A glutamine at the end of a helix, followed by a histidine and a glutamate, marks the surface of a DUF3572 domain-containing protein from Rhizobiaceae against which a nanobody is modelled here. All structures and outcomes are computed, so experiments might show different effects on binding.

The target sequence is: MKNRDIPADAEATAVAVLGWLANEPEMLSRFLALSGVQPTQLRRAVGDPAFLAGMLEFLMQHEPTLMEFCTATDTKPETVVEAYHRYAGPSFDSADF

The starting nanobody is: EVQLLESGGGLVQPGGSLRLSCAASGFTFSDYLMSWVRQAPGKGPEWVSAISGSGIYIDYADSVKGRFTISRDNSKNTLYLQMNSLRAEDTAVYYCAKNFLPRRGGYEYRGQGTLVTVSS

A model of the two together, with the target as the first chain:
């Protein structure tokens, strides 16, 4: 498995989601509260693949919200799903289970 | 308020089948990705499967792929898990869950769970 490396296109997608969330203050606040990340820690948290996986999953959890992101950024929903898989796919933490 | 109620668990022999159901209320079910998560005795929660609001995205853990089928009926606000070819290692309490939280092992809401025991 190629492993821990995150493809550049998945990383670009995660960055785009974060940038979009930054302009959605209620939604961003809810996500940070769920993730246990203080707003002052956000810059550090975006370097953590687990945080980015959670952010992508948060977006995927509500399909109308996912579609708003996709429309605003001209991104296909499957691109977001693929990015999530690269960050937190079924074998990421549980490869030996 | 969000409520999730799992049912359909029971005692079954290896190779058998069960169908789990999860009745949902208190939110717009069709908008949300739903998941099945299981917890075996003495182990942490293990993600099993997920299905998007419209059903267009479906995924499974490797350990159940080909044996389990997730589905939903949005007109009945119900999530399903068809479990075939059951094995002893599938023994667990099965939960349906709304929202997977970024924190490991967390989700915004889950039900009480339904016990599946696979034993000779």
């Amino acid at each position: 498995m190629k492993n821990r490396d995150i493809p550049a296109d998945a990383e670009a997608t995660a960055v785009a989601v974060l940038g979009w969330l930054a302009n959605e203050p209620e939604m961003l606040s809810r996500f940070l509260a769920l993730s246990g990340v203080q707003p002052t820690q956000l810059r550090r948290a975006v370097g953590d693949p687990a945080f980015l996986a959670g952010m992508l999953e948060f977006l995927m959890q509500h399909e109308p919200t996912l579609m708003e992101f996709c429309t605003a950024t001209d991104t296909k929903p499957e691109t977001v799903v693929e990015a999530y898989h690269r960050y937190a796919g079924p074998s990421f933490d549980s490869a030996d289970f | 308020e969000v409520q999730l109620l799992e049912s359909g668990g029971g005692l079954v022999q290896p190779g058998g089948s069960l169908r789990l159901s999860c009745a949902a209320s208190g939110f717009t079910f069709s908008d949300y990705l739903m998941s099945w998560v299981r917890q075996a005795p003495g182990k942490g929660p293990e993600w099993v499967s997920a299905i998007s609001g419209s059903g267009i995205y479906i995924d499974y853990a490797d350990s159940v792929k080909g044996r389990f089928t997730i589905s939903r009926d949005n007109s009945k606000n119900t999530l399903y898990l068809q479990m075939n070819s059951l094995r002893a290692e599938d023994t667990a309490v099965y939960y349906c869950a709304k929202n997977f939280l970024p924190r490991r092992g967390g989700y915004e809401y889950r039900g009480q769970g339904t016990l599946v025991t696979v034993s000779s």

Numbering runs sequentially along each chain, without an antibody scheme. Initially, the binder's CDR1 lies along target Gln61 to Pro64, CDR2 meets Glu63, Met60, Val81 and His85, and CDR3 reaches Gln61 and Leu34. Each trial modifies the best design so far, called the template, and is compared with it.

The first trial changes Gly53 to Asn in CDR2, where the glycine backbone hydrogen-bonds to target Glu63. The variant ranks far worse and is discarded. It cannot be placed reliably on the target, so its contacts are unknown; this turn may need glycine's small size or flexibility.

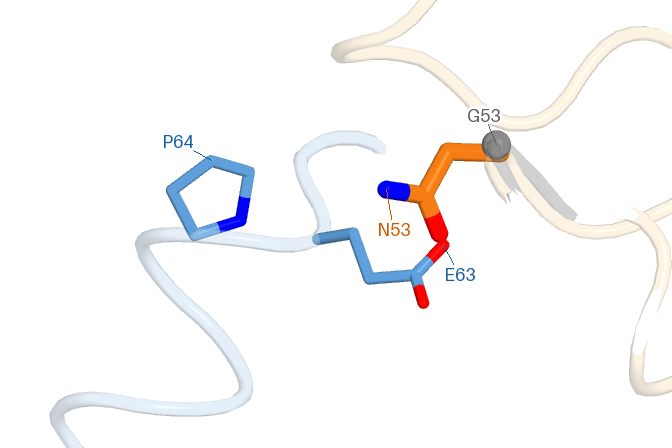
Binder Gly53 to Asn, overlaid on the earlier pose, with the old residue gray, the new one orange, and target Glu63 and Pro64 blue. Here and below, any dashes link polar atoms that lie close in one sampled model; the discussion ignores those that don't recur across predictions.

In CDR1, Tyr32 to Trp enlarges a ring that rests against target His62. The substitution is predicted to be advantageous and enters the template. The pose shifts, and the tryptophan covers Gln61 as well as His62, suggesting that its broader face suits these adjoining residues.

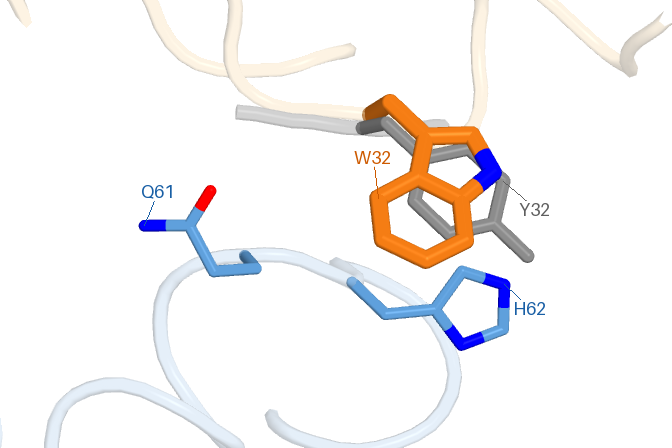
Binder Tyr32 to Trp, beside target Gln61 and His62.

The next trial pairs Asp31 to Thr with Leu33 to Val. The aspartate lies against target His62 and Pro64 and shares a main-chain hydrogen bond with Glu63; the leucine bonds likewise to Gln61 and leans on it. Together they rank far worse. No dependable pose emerges, and this trial cannot divide the blame between them.

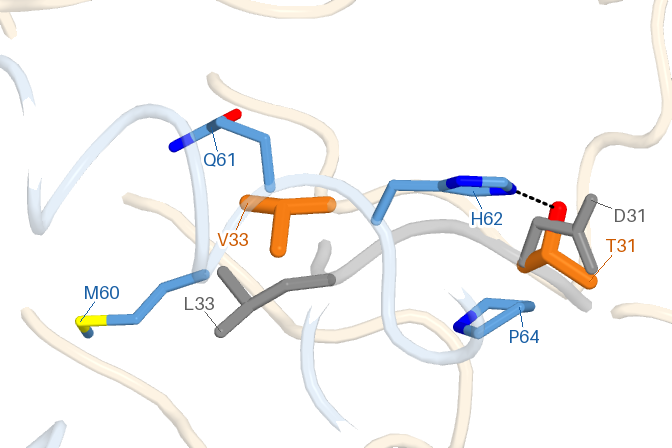
Binder Asp31 to Thr and Leu33 to Val, with target Met60, Gln61, His62 and Pro64.

Pro102 to Gly loosens CDR3 at a residue that only grazes target Glu57. The ranking is essentially unchanged, and proline stays. The glycine backbone hydrogen-bonds to Glu57, and binder Trp47 meets target Asp93, but added flexibility may offset these gains.

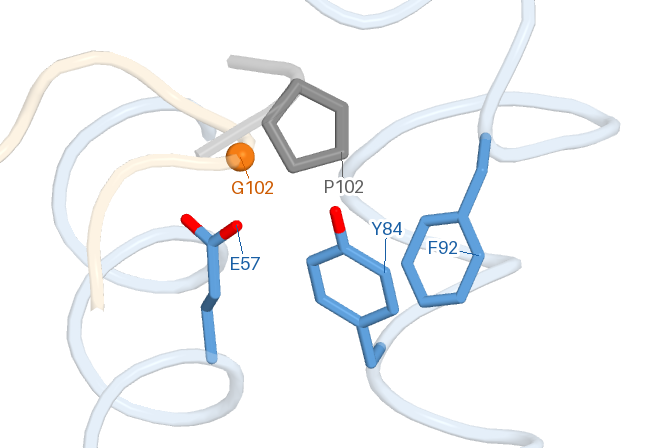
Binder Pro102 to Gly, near target Glu57, Tyr84 and Phe92.

Pro102 to Arg places a positive charge at the same marginal contact with target Glu57. This design ranks better and becomes the template. In a shifted pose, the arginine forms a backbone hydrogen bond and a salt bridge with Glu57 and lies against Tyr84, while binder Asn99 gains packing against target Gln61. Since glycine also supplies the backbone bond, the benefit probably comes from the side chain.

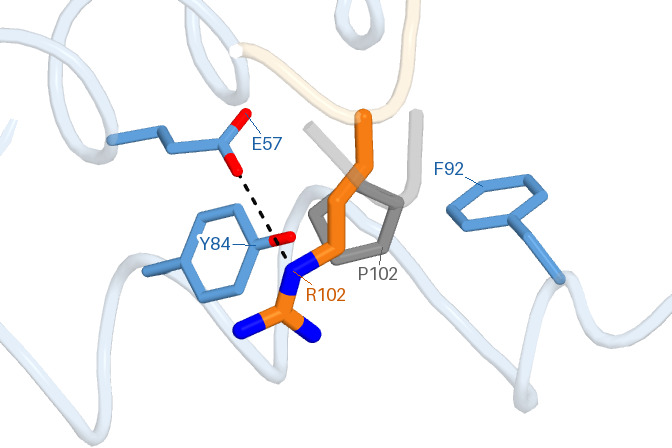
Binder Pro102 to Arg, near target Glu57, Tyr84 and Phe92.

Asn99 to Lys alters a CDR3 residue that sits against target Gln61 and bonds to it through the backbone. The substitution is predicted to be damaging. Lysine keeps only a glancing contact with Gln61, perhaps because a long, charged side chain fits poorly here.

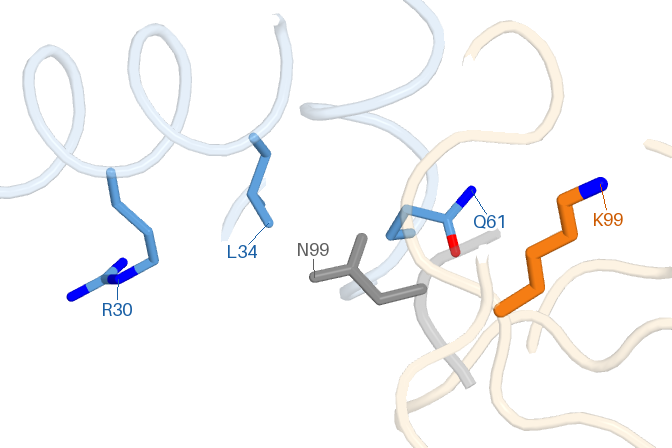
Binder Asn99 to Lys, with target Arg30, Leu34 and Gln61.

Leu33 to Val is now tried alone, at the CDR1 position that packs and pairs backbones with target Gln61. It ranks worse. Valine preserves both interactions, but the pose moves: binder Arg103 reaches target Ala53 and Glu57, while binder Gly53 and Ser54 lose their hydrogen bonds to Glu63. The shorter, beta-branched side chain may seat the nanobody at the expense of CDR2.

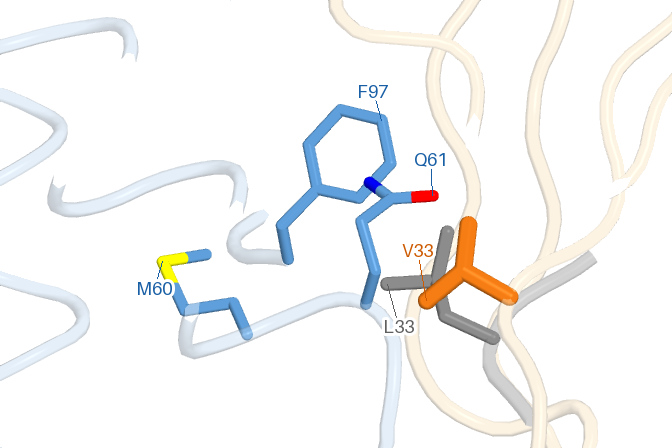
Binder Leu33 to Val, with target Met60, Gln61 and Phe97.

Another trial combines Leu33 to Gln, Ser54 to Tyr and Asn99 to Lys. The leucine and asparagine both engage target Gln61, and the serine hydrogen-bonds to Glu63. The combination ranks far below the template. As the pose shifts, Gln33 retains leucine's contacts, Tyr54 trades the side-chain hydrogen bond for packing, and Lys99 scarcely reaches Gln61. The lysine, unfavorable alone, probably explains part of the loss.

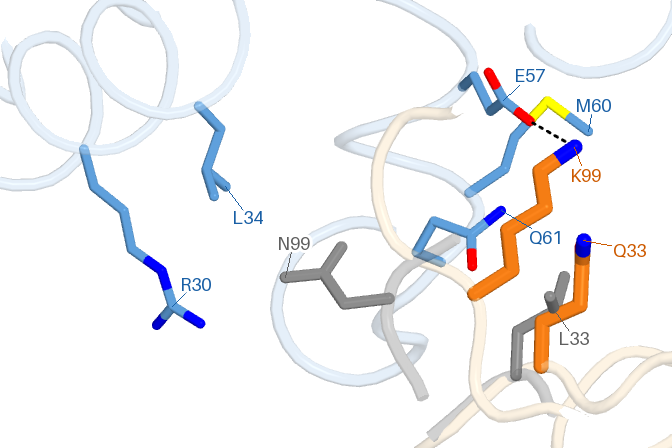
Binder Asn99 to Lys and Leu33 to Gln, with target Arg30, Leu34, Glu57, Met60 and Gln61.

Lys98 to Arg and Leu101 to Arg come together in CDR3, where the lysine lies near the like charge of target Arg30 and the leucine rests on Glu57 and Gln61. The pair is predicted to be tolerated, without displacing the template. In the altered pose, Arg98 has no persistent contact and Arg101 just brushes Glu57. Reduced repulsion could be balancing lost packing.

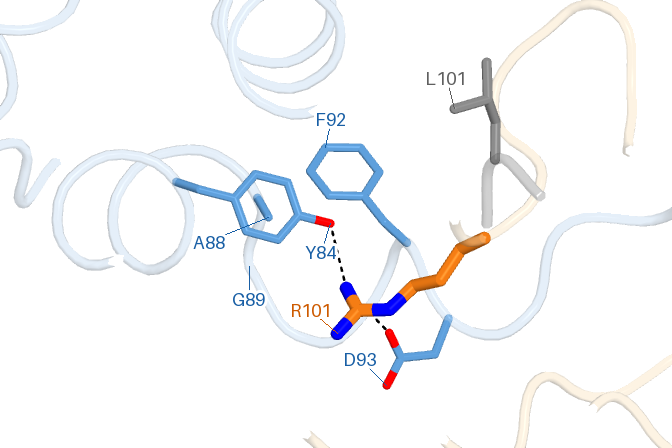
Binder Leu101 to Arg, with the old binder overlaid on the new pose, near target Tyr84, Ala88, Gly89, Phe92 and Asp93.

Leu101 to Asn replaces that same leucine, on target Glu57 and Gln61, with a small amide. The result ranks worse. The binder shifts, and the asparagine instead hydrogen-bonds to the backbone of target Leu34. Lost packing is an incomplete explanation, because the preceding arginine variant also loses it and holds its rank.

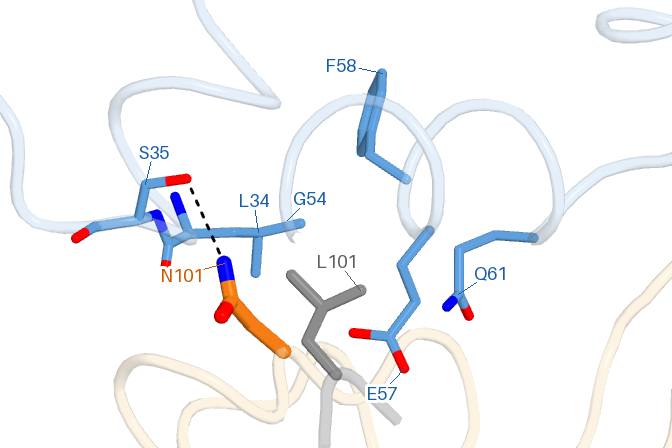
Binder Leu101 to Asn, with target Leu34, Ser35, Gly54, Glu57, Phe58 and Gln61.

Further along CDR3, Arg104 to His accompanies Gly105 to Ile. The arginine touches target Ser35 and bonds to its backbone, whereas the glycine has no stable partner. The pair ranks better, and both substitutions are carried forward. His104 stays against Ser35 and Ile105 meets target Phe97, although binder Leu101 loses its packing with Gln61. The new hydrophobic contact is a plausible contributor, but neither substitution is tested alone.

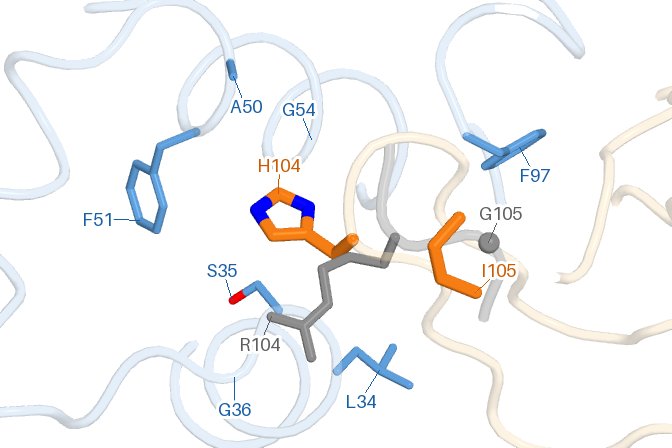
Binder Arg104 to His and Gly105 to Ile, with target Leu34, Ser35, Gly36, Ala50, Phe51, Gly54 and Phe97.

Gly55 to Phe, Asn99 to Gly and Arg103 to Lys are then made together. Gly55 has no lasting contact, Asn99 engages target Gln61, and Arg103 lies on target Ala50 and Phe92 while bonding to the Ala88 backbone. Predicted to be advantageous, the set becomes the template. The new residues themselves touch little, with only Gly99 skimming Gln61. The pose shifts, however, bringing binder Ile56 onto target Pro77 and Val81 and binder Tyr57 onto Tyr84, as binder Leu101 leaves Phe31, Leu34 and Glu57. Better seating of CDR2 may underlie the gain, which cannot be assigned to any one substitution.

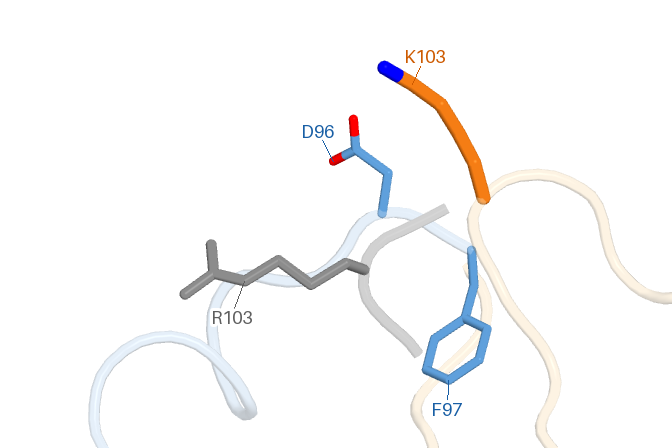
Binder Arg103 to Lys, with the old binder overlaid on the new pose, near target Asp96 and Phe97.

Trp32 to Tyr restores the original CDR1 residue where tryptophan spans target Gln61 and His62. The reversion ranks worse. Tyrosine reaches only His62, and despite new contacts elsewhere in CDR3, binder Phe100 loses its packing against target Glu57 and Met60 and its backbone bond to Gln61. The larger ring thus seems to support the neighboring loop too.

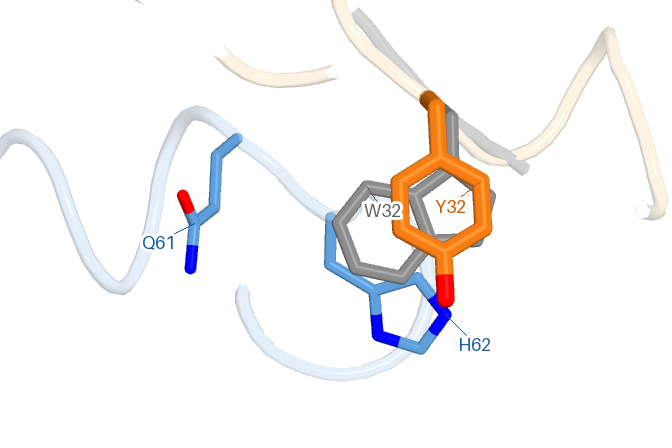
Binder Trp32 to Tyr, beside target Gln61 and His62.

Leu33 to Tyr puts an aromatic ring where leucine packs against target Gln61 and bonds to its main chain. It is predicted to be severely damaging. Tyrosine keeps these contacts and adds Met60, but binder Ile56 parts from target Val81, and binder Tyr57 and Phe100 from Tyr84. The ring may prevent its neighbors from settling onto that helix.

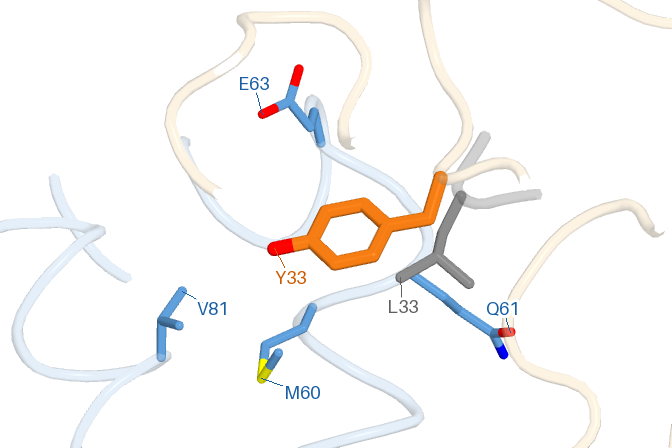
Binder Leu33 to Tyr, with target Met60, Gln61, Glu63 and Val81.

Ile105 to Leu changes the branching of a CDR3 residue that, in the present template, no longer has a steady target contact. The two designs rank about equally, so isoleucine remains. Leucine only skirts target Leu34 and Glu57, consistent with a peripheral position where exact shape matters little.

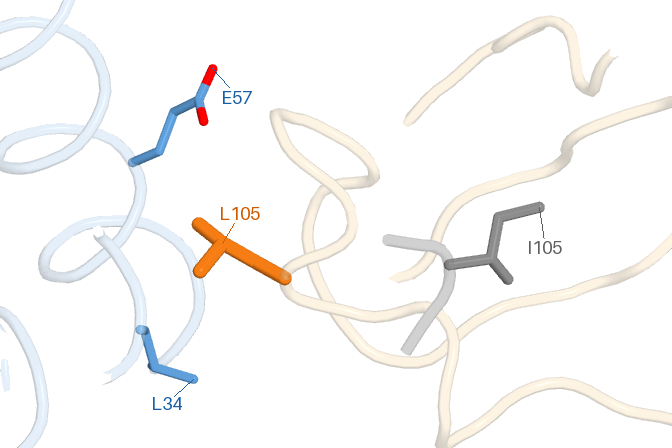
Binder Ile105 to Leu, with the old binder overlaid on the new pose, near target Leu34 and Glu57.

The next trial reverts Trp32 to Tyr, Gly99 to Asn and Lys103 to Arg. Beforehand, the tryptophan covers target Gln61 and His62, the glycine grazes Gln61, and the lysine has no regular partner. This variant ranks worse. Tyr32 keeps only His62, Asn99 regains its backbone bond to Gln61, and Arg103 makes scattered light contacts. The shifted pose returns binder Leu101 to target Leu34, Glu57 and Gln61, but draws binder Ile56 off Pro77 and binder Phe100 off Glu57 and Met60. Losing the tryptophan could by itself account for the decline.

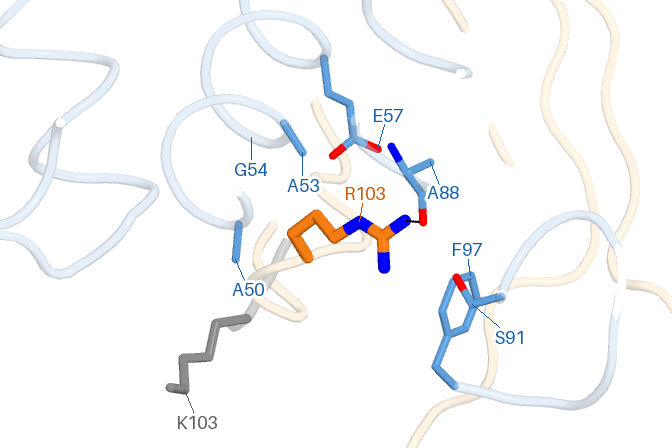
Binder Lys103 to Arg, with the old binder overlaid on the new pose, near target Ala50, Ala53, Gly54, Glu57, Ala88, Ser91 and Phe97.

Trp32 to Tyr and Lys103 to Arg are next joined by Ile105 to Gly; of the outgoing residues, only the tryptophan holds steady contacts, with target Gln61 and His62. The combination is predicted to be damaging. Arg103 settles on target Ala50 and Gly105 finds no partner, while binder positions 32 and 100 both lose packing against Gln61. The tyrosine is again the likeliest cause.

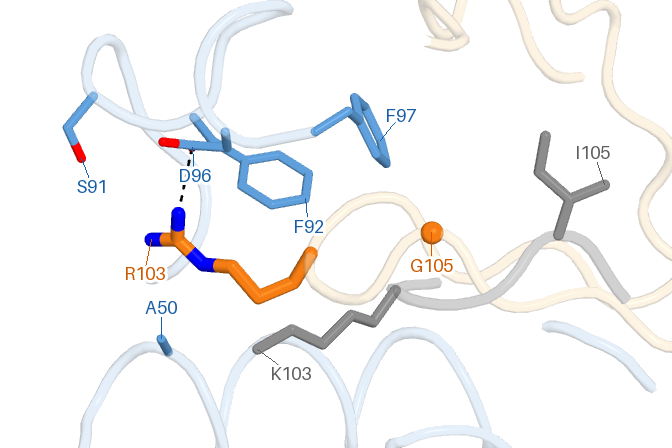
Binder Lys103 to Arg and Ile105 to Gly, with target Ala50, Ser91, Phe92, Asp96 and Phe97.

Arg102 to Leu removes a CDR3 charge that by now only brushes target Glu57, Asp96 and Phe97. The substitution is predicted to be tolerated, though it is not adopted. Leucine makes no sustained contact, and the backbone of binder Ile105 bonds to Glu57. The arginine's earlier advantage apparently depends on a pose that has since changed.

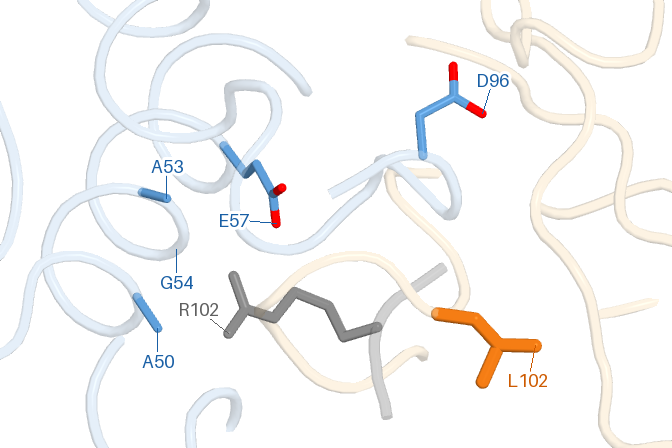
Binder Arg102 to Leu, with target Ala50, Ala53, Gly54, Glu57 and Asp96.

Leu33 to Trp is combined with Phe100 to Lys. Both outgoing residues touch and hydrogen-bond to target Gln61, and the phenylalanine also lies against Glu57, Met60 and Tyr84. The design ranks worse. Trp33 adds packing and a hydrogen bond at Met60, and Lys100 keeps most of the ring's contacts while bonding to Tyr84. Yet binder Ser54 loses its side-chain bond to target Glu63, and binder Ile56 leaves Pro77 and Val81. These CDR2 losses may outweigh the gains.

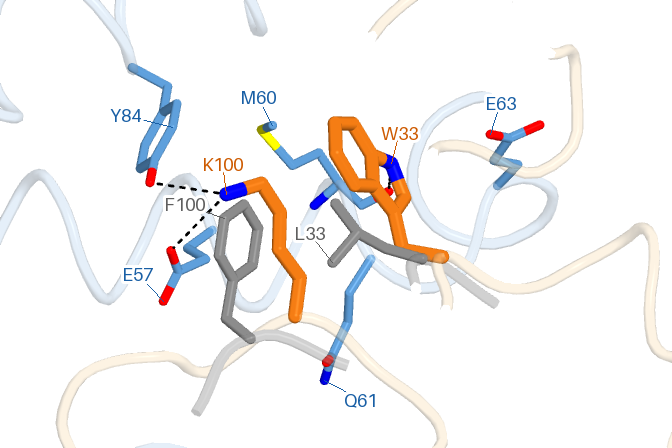
Binder Phe100 to Lys and Leu33 to Trp, with target Glu57, Met60, Gln61, Glu63 and Tyr84.

The best design overall is therefore the template from the twelfth trial, carrying Tyr32 to Trp, Gly55 to Phe, Asn99 to Gly, Pro102 to Arg, Arg103 to Lys, Arg104 to His and Gly105 to Ile. It ranks far better than the starting nanobody, and its interface is predicted with confidence.

Its sequence is: EVQLLESGGGLVQPGGSLRLSCAASGFTFSDWLMSWVRQAPGKGPEWVSAISGSFIYIDYADSVKGRFTISRDNSKNTLYLQMNSLRAEDTAVYYCAKGFLRKHIGYEYRGQGTLVTVSS

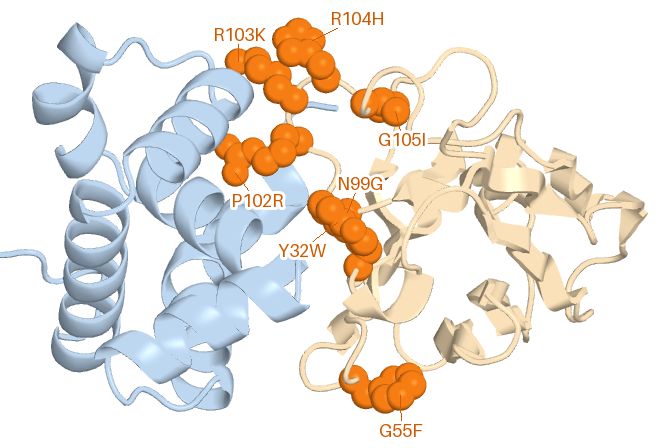
The final complex, with the target pale blue, the binder pale orange, and side chains that differ from the start as orange spheres.

The predictions favor a binder built around target Gln61, His62 and Glu63. In CDR1, Asp31 and Leu33 pair backbones with this stretch, and position 32 prefers the broad ring of tryptophan to tyrosine. Position 33 is best served by leucine, a medium-sized aliphatic residue: replacements can keep the local contacts yet disturb CDR2. In that loop, the favored arrangement has glycine at 53 and a small hydroxyl at 54 facing target Glu63, with hydrophobic Ile56 and aromatic Tyr57 covering the patch formed by target Met60, Pro77, Val81, Tyr84 and His85. In CDR3, Phe100 spans target Glu57, Met60, Gln61 and Tyr84, while Leu101 and framework Pro45 meet target Phe97. Support for binder residues 45, 54, 56, 57 and 100 comes mainly from modelled contacts, since none is changed alone.

Binder positions 102 and 105 accept some variation in the final pose. The predictions disfavor asparagine at 53 or 101, lysine at 99, and valine or tyrosine at 33. More generally, they weigh against new contacts that come at the cost of the hydrogen bonds to target Glu63 or the packing along its neighboring helices.